Fitting a helical minibinder to a Serratia CPXCG protein

How can a small helical protein hold a surface that mixes greasy side chains, acidic groups and exposed backbone? Nonpolar patches need close cover, while polar atoms that lose their water need new partners. That is the problem posed by this site on a CPXCG motif-containing cysteine-rich protein from Serratia. All structures and changes in binding described here are computed, and none is measured.

Target sequence: MTINCRNPRCNAPVERLALVQANVTQTPEFGDWIVDLVLACPECGQQYATALANSDLQPIHSEAYDD

Starting binder, 85 residues: SSSPEEVAYFGEKNRDFAEKLAEFLVKKGFSPDTSPEELIRALEAAESGYFRVMAKKIKNEAGVSDDEAKRIVAEVVKAMMRELQ

Here is the predicted structure of the unmutated complex.
């Protein structure tokens, strides 16, 4: 799957963003976690900030996490 | 499309995955100061299904490479290992 870089001087279609930084914090309540990510376009270097919490991860159809 | 109840359930499962990985690594003698690369090697050598599933979920959501997703999982697990100390 490709996405377009949102830097108007770039607008390159990219398949994946590069990981620059990942910082993890846990909420005060019962071990939930949030990862603060800095990602970069591999073509132009434009950085994007996003966050992933444990509640943001979608299930997959793989049976493997039953082991 | 997921209801708030399903989102909460998936969130709990993903937290539990990270906790189980952290417990495994602590029992094997690793510390939170262990490099992400060494933790990844240990989890791959164990053929951990929890690691593979969590890495896949993170790859799908973050749009990064397989190796970068594994690195993100390792950072989460390190944080959980600190909570177990």
């Amino acid at each position: 799957m490709t996405i377009n870089c949102r830097n108007p001087r770039c607008n390159a279609p990219v398949e994946r963003l590069a990981l620059v930084q990942a910082n993890v914090t846990q909420t005060p309540e019962f071990g939930d976690w949030i990862v603060d990510l800095v990602l970069a376009c591999p073509e132009c270097g434009q950085q994007y900030a996003t966050a992933l919490a444990n509640s943001d991860l979608q299930p997959i159809h793989s049976e493997a996490y039953d082991d | 499309s997921s209801s708030p109840e399903e989102v909460a359930y998936f969130g709990e499962k993903n937290r539990d995955f990270a906790e189980k990985l952290a417990e495994f690594l602590v029992k094997k003698g690793f510390s939170p100061d262990t490099s992400p690369e060494e933790l990844i090697r240990a989890l791959e050598a164990a053929e951990s299904g929890y690691f593979r599933v969590m890495a896949k979920k993170i790859k799908n959501e973050a749009g990064v490479s397989d190796d970068e997703a594994k690195r993100i999982v390792a950072e989460v697990v390190k944080a959980m290992m600190r909570e177990l100390q």

Every substitution is in the binder, and each design is compared with the parent sequence, the best one so far.

Q: Tyr50 in helix 3 rests against target Asp67, and Glu83 in helix 4 against target Gln26. What does Tyr50Thr/Glu83Lys do?

A: Predicted binding is far weaker, and no reliable complex emerges. Losing the ring or reversing the charge could be responsible.

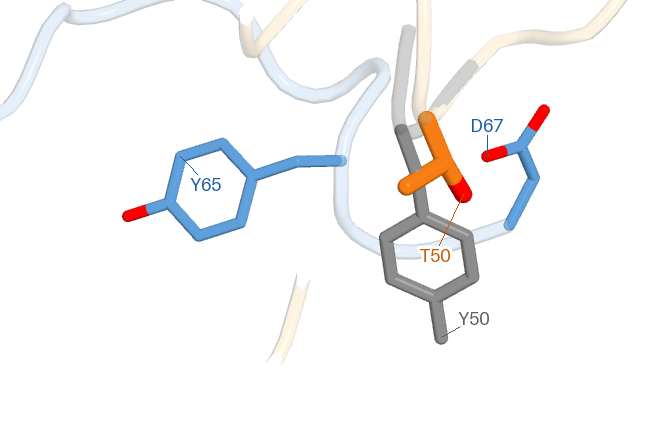
Tyr50Thr near target Tyr65 and Asp67, with the old side chain gray, the new one orange and target residues blue. The close-ups each come from a single predicted structure, whose polar contacts are dashed; the text goes by what most predictions agree on, which may be fewer bonds.

Q: In helix 1, Phe10 touches target Pro59, and Arg15 lies on target Phe30 and Gly31 while salt-bridging Asp32. Val53 meets target Ile60 and Ala64. How does Phe10Tyr/Arg15Val/Val53Tyr fare?

A: It is a far poorer predicted binder, with no dependable placement. Valine cannot form the salt bridge, and tyrosine may crowd position 53.

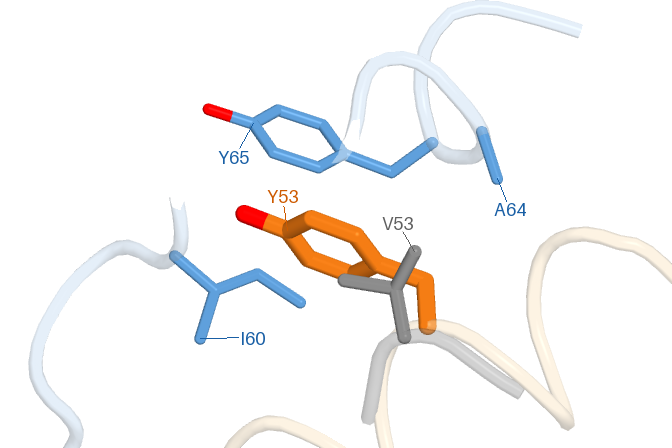
Val53Tyr beside target Ile60, Ala64 and Tyr65.

Q: What about Phe10Tyr/Glu83His, altering the contacts with target Pro59 and Gln26?

A: The pair is expected to hurt badly, leaving the binding mode uncertain. Even an added hydroxyl may be costly, though histidine could equally be the cause.

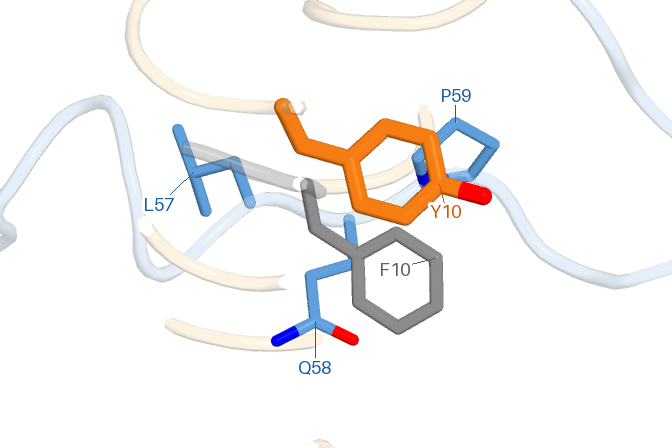
Phe10Tyr near target Leu57, Gln58 and Pro59.

Q: Asn14 hydrogen-bonds to the backbone of target Asn54 and Leu57, Phe17 leans on target Tyr65, and Val76 on target Trp33. What follows from Asn14Phe/Phe17Ser/Val76Ile?

A: It is predicted to be severely damaging and yields no trustworthy complex. Phenylalanine cannot replace the amide's hydrogen bonds, and serine gives up aromatic packing, so both are plausible causes.

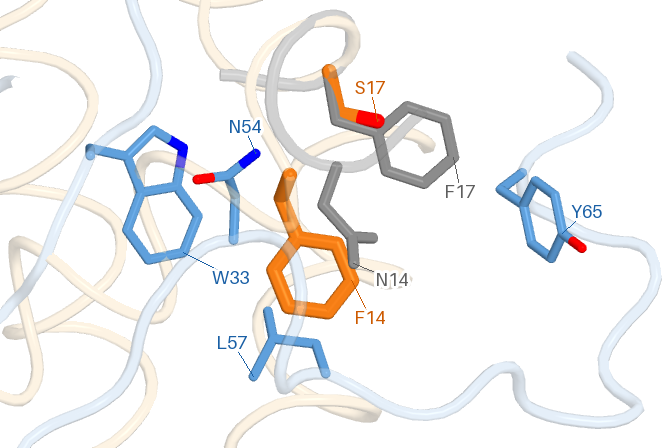
Asn14Phe/Phe17Ser with target Trp33, Asn54, Leu57 and Tyr65.

Q: The backbone of Gly11 hydrogen-bonds to target Asn54, and Arg15 pairs with target Asp32. How does Gly11Ala/Arg15Pro compare?

A: Predicted binding falls sharply, and the binder finds no clear position. Proline probably disturbs helix 1 besides removing the charge, and a methyl at 11 may obstruct a close approach.

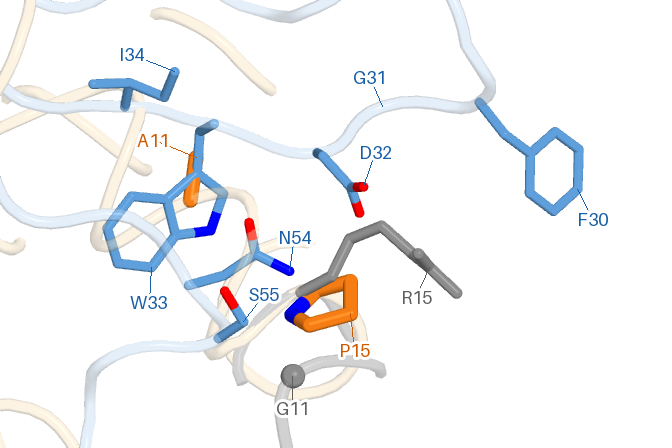
Gly11Ala/Arg15Pro near target Phe30, Asp32 and Asn54.

Q: Gly11 and Asn14 both engage target Asn54, while binder Lys57 touches target Leu57. What happens with Gly11Lys/Asn14Phe/Lys57Arg?

A: This is a much poorer predicted binder, without a credible arrangement. Arginine preserves the charge, so suspicion falls more on the bulk added at 11 and 14.

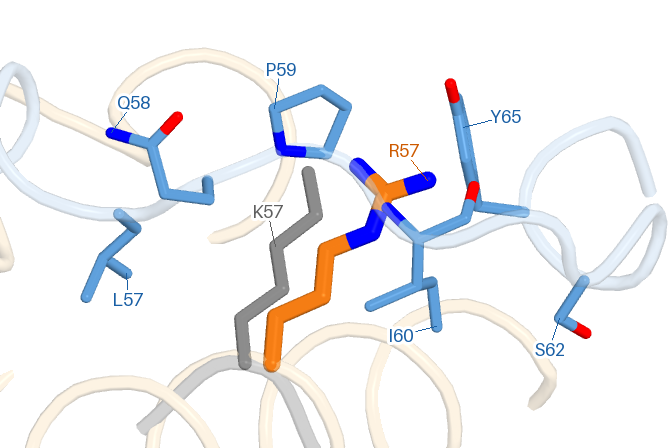
Lys57Arg near target Leu57, Gln58 and Ile60.

Q: Phe17 contacts target Tyr65, and Tyr50 contacts target Asp67. What comes of Phe17Ser/Tyr50Trp?

A: Predicted binding is much weaker, and the complex is poorly defined. A larger ring at 50 may fit badly or fail to compensate for the ring lost at 17.

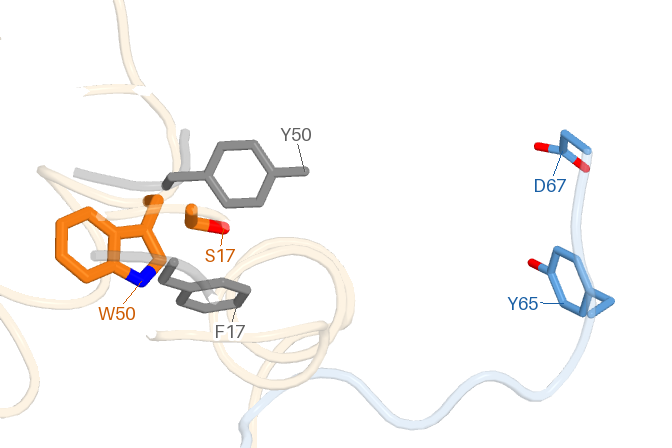
Phe17Ser/Tyr50Trp beside target Tyr65 and Asp67.

Q: Lys13 hydrogen-bonds to target Tyr65, Ile58 touches target Leu57, and Ile72 nestles among target Leu19, Val35 and Leu37. What does Lys13Arg/Ile58Ala/Ile72Leu bring?

A: It is expected to hurt greatly, with no convincing fit. Shortening 58 and reshaping 72 may loosen the nonpolar packing.

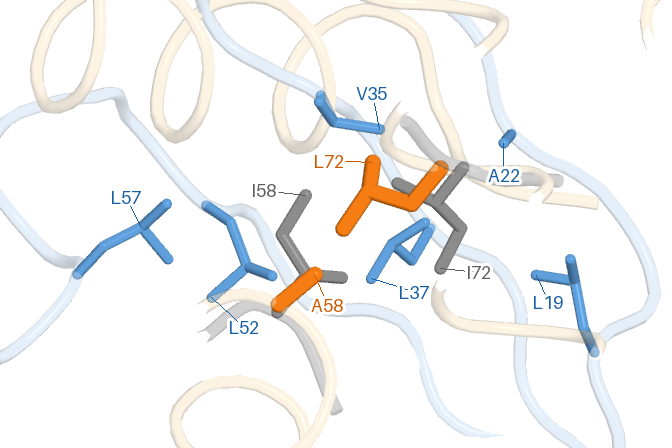
Ile58Ala/Ile72Leu near target Leu19, Val35, Leu37 and Leu57.

Q: Glu12 has no steady target contact, Ala79 touches target Val24, and Glu83 meets target Gln26. How does Glu12Gln/Ala79Trp/Glu83Leu fare?

A: It is a better predicted binder and becomes the parent sequence. Trp79 spreads across target Val24, Gln26, Gly31, Asp32 and Trp33, Leu83 reaches target Phe30, and Gln12 still has no steady partner. Binder Lys57 gains contact with target Gln58, while Gly63 loses its backbone bond to target Leu17 and Glu68 leaves target Ala18. The broad indole probably covers surface that alanine leaves bare, although its contribution is not isolated.

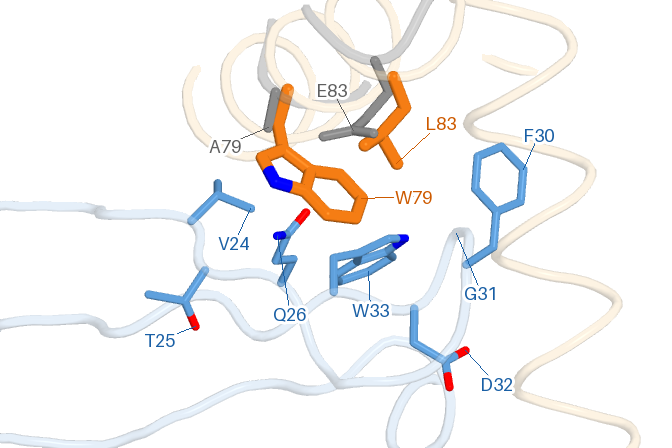
Ala79Trp/Glu83Leu with target Val24, Gln26, Phe30 and Trp33.

Q: Glu75 only grazes target Ala22 and Val24, while Val76 sits against target Trp33. What is the effect of Glu75Ala/Val76Tyr?

A: It is predicted to be highly damaging, and no reliable placement results. Position 76 may have little spare room, which would also fit the earlier design with isoleucine there.

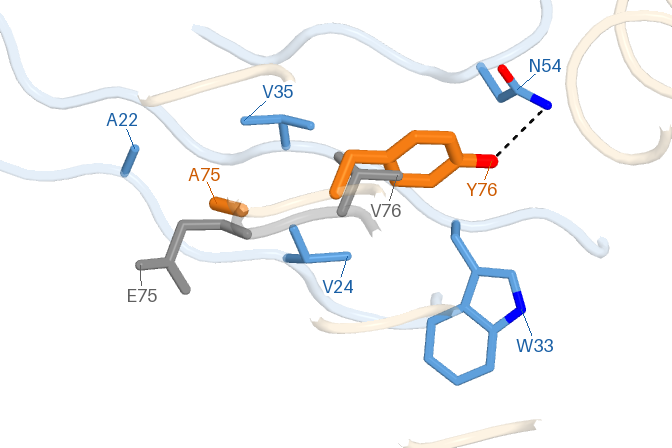
Glu75Ala/Val76Tyr near target Ala22, Val24 and Trp33.

Q: Tyr50 now lies on target Tyr65, and Ile72 remains among target Leu19, Val35 and Leu37. What about Tyr50Phe/Ile72Met?

A: Predicted binding drops steeply, leaving the complex unresolved. Flexible methionine may fill the nonpolar patch less well than branched isoleucine, though the missing hydroxyl could also matter.

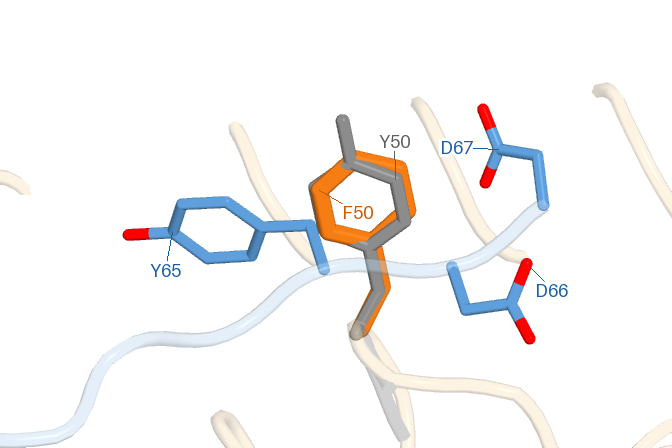
Tyr50Phe beside target Tyr65, Asp66 and Asp67.

Q: Glu61 touches target Leu52 and Leu57, loop residue Gly63 brushes target Arg16 and Leu17, and Glu68 contacts target Leu19 and hydrogen-bonds to its backbone. How does Glu61Leu/Gly63Ala/Glu68Ser compare?

A: It is a far poorer predicted binder, with an uncertain orientation. Serine may be too short for the backbone bond, and alanine may strain the loop.

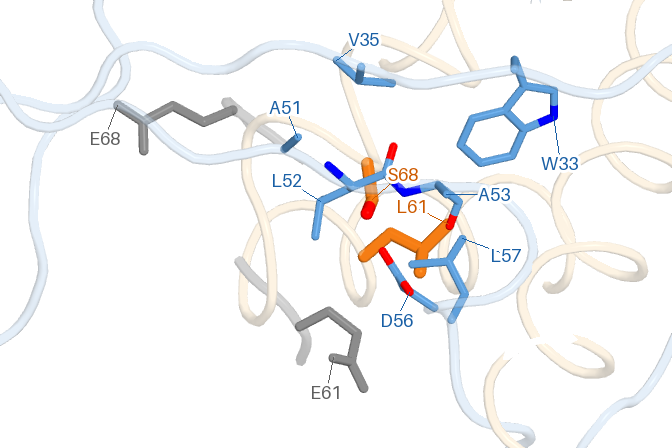
Glu61Leu/Glu68Ser with target Val35, Leu52 and Leu57.

Q: Arg15 still salt-bridges target Asp32, and Phe17 still meets target Tyr65. What does Arg15Pro/Phe17Ile do?

A: It is expected to hurt severely and gives no dependable complex. Helix 1 loses a charge and a ring while gaining a likely kink.

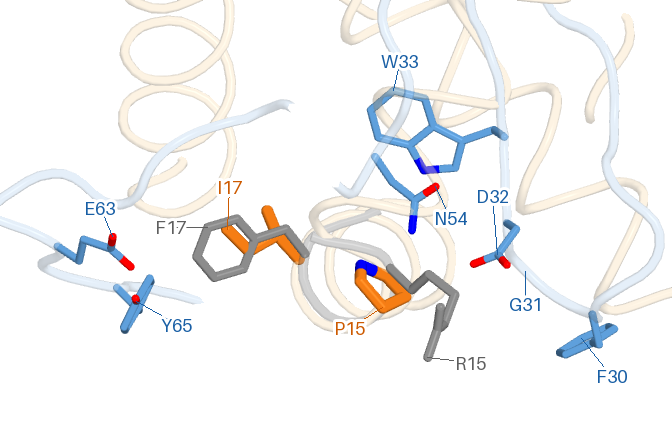
Arg15Pro/Phe17Ile near target Gly31, Asp32 and Tyr65.

Q: Phe10 rests on target Pro59, Tyr50 on target Tyr65, and Gly63 lies loosely by target Arg16 and Leu17. What follows from Phe10Lys/Tyr50Phe/Gly63Asn?

A: Predicted binding is weaker. Lys10 shifts to target Gln58, touching it and making a backbone hydrogen bond, Phe50 stays on Tyr65, and Asn63 bonds backbone to backbone with Leu17. Elsewhere some packing is gained, but binder Lys13, Asn14 and Lys56 lose contacts with target Glu63, Leu57 and Ile60, respectively. The new bonds apparently do not repay these losses and the ring's departure from Pro59. Because a defined complex survives with Phe50, Ile72Met becomes the likelier cause in the earlier pair.

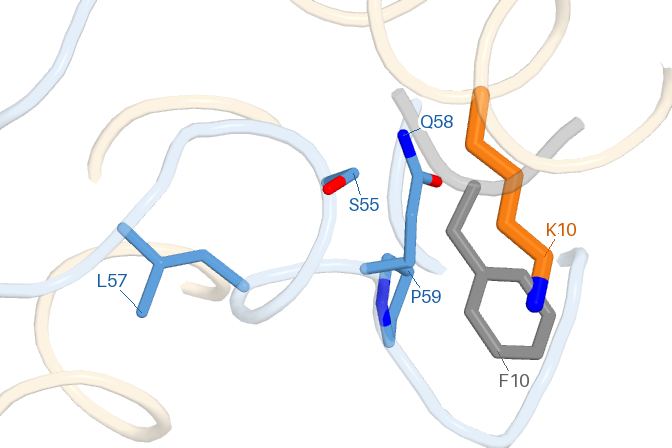
Phe10Lys near target Leu57, Gln58 and Pro59.

Q: Lys13 now salt-bridges target Glu63, and Ile58 touches target Leu57. What happens with Lys13Arg/Ile58Met?

A: The pair is predicted to be advantageous and joins the parent sequence. Arg13 gives up the salt bridge and merely skims target Tyr65, while Met58 stays on target Leu57, which binder Met54 now also reaches. Binder Ser48 and the Gly49 backbone gain hydrogen bonds to target Asp67, and Lys57 leaves target Gln58. Helix 3 may settle more favorably, but the substituted residues' own contacts do not explain the gain. Arg13's presence here points toward Ile58Ala or Ile72Leu as the earlier liability.

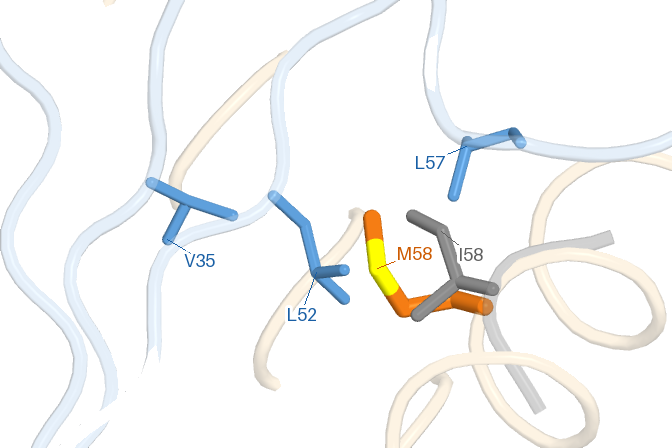
Ile58Met beside target Val35, Leu52 and Leu57.

Q: Ala62 lightly contacts target Leu37, Leu39 and Leu52. Glu68 touches target Ala18 and bonds to the Leu19 backbone, and Ile72 meets target Leu19, Val35 and Leu37. How does Ala62Asn/Glu68Ile/Ile72Thr fare?

A: Predicted binding is far weaker, with no convincing complex. The design puts polar groups against nonpolar surface and removes a hydrogen-bonding side chain, probably a mismatch both ways.

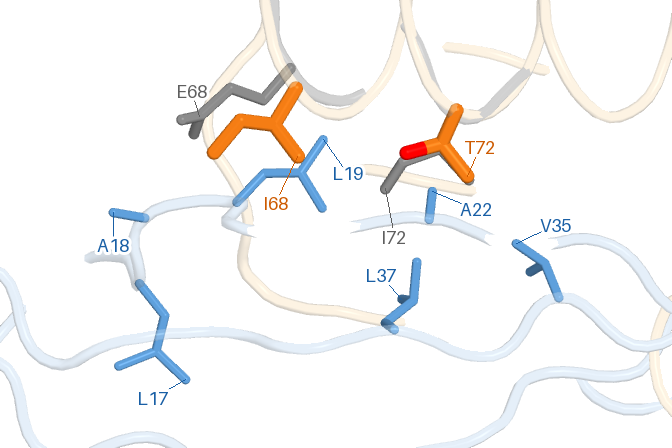
Glu68Ile/Ile72Thr near target Ala18, Leu19, Val35 and Leu37.

The best design overall carries Glu12Gln/Lys13Arg/Ile58Met/Ala79Trp/Glu83Leu. It is a far better predicted binder than the start, with a confidently modelled interface.

Final binder: SSSPEEVAYFGQRNRDFAEKLAEFLVKKGFSPDTSPEELIRALEAAESGYFRVMAKKMKNEAGVSDDEAKRIVAEVVKWMMRLLQ

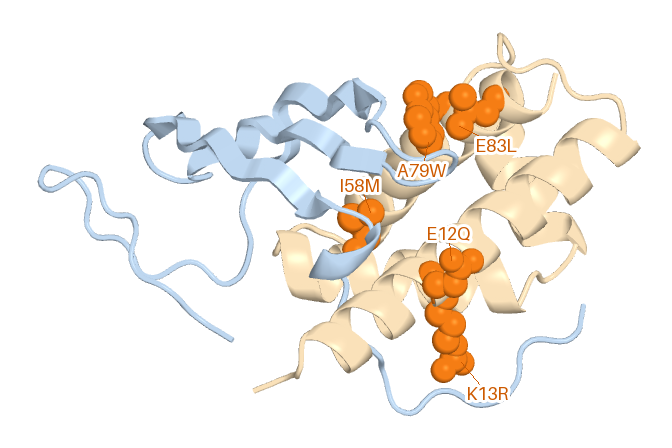
The final complex, with the target pale blue, the binder pale orange and substituted side chains as orange spheres.

What does this target want? Since substitutions come in groups, each preference is an inference. The predictions favor nonpolar cover from helices 3 and 4: branched Ile72 against target Leu19, Val35 and Leu37, compact Val76 against target Trp33, and Met54 and Met58 against target Leu57. They also favor broad Trp79 across target Val24, Gln26 and Trp33. Its companion Leu83 keeps no steady contact in the final model.

Around this core, the predictions favor rings on the binder, with Phe10 on target Pro59 and Phe17 and Tyr50 on target Tyr65. The polar anchors to keep are Gly11 and Asn14 at target Asn54, Arg15 at target Asp32, Ser48 and Gly49 at target Asp67, and Gly63 and Glu68 along the target backbone at Leu17 and Leu19. The predictions argue against proline in helix 1, added bulk at 11, 14 or 76, loss of the contacting rings, and even conservative replacements of Ile72.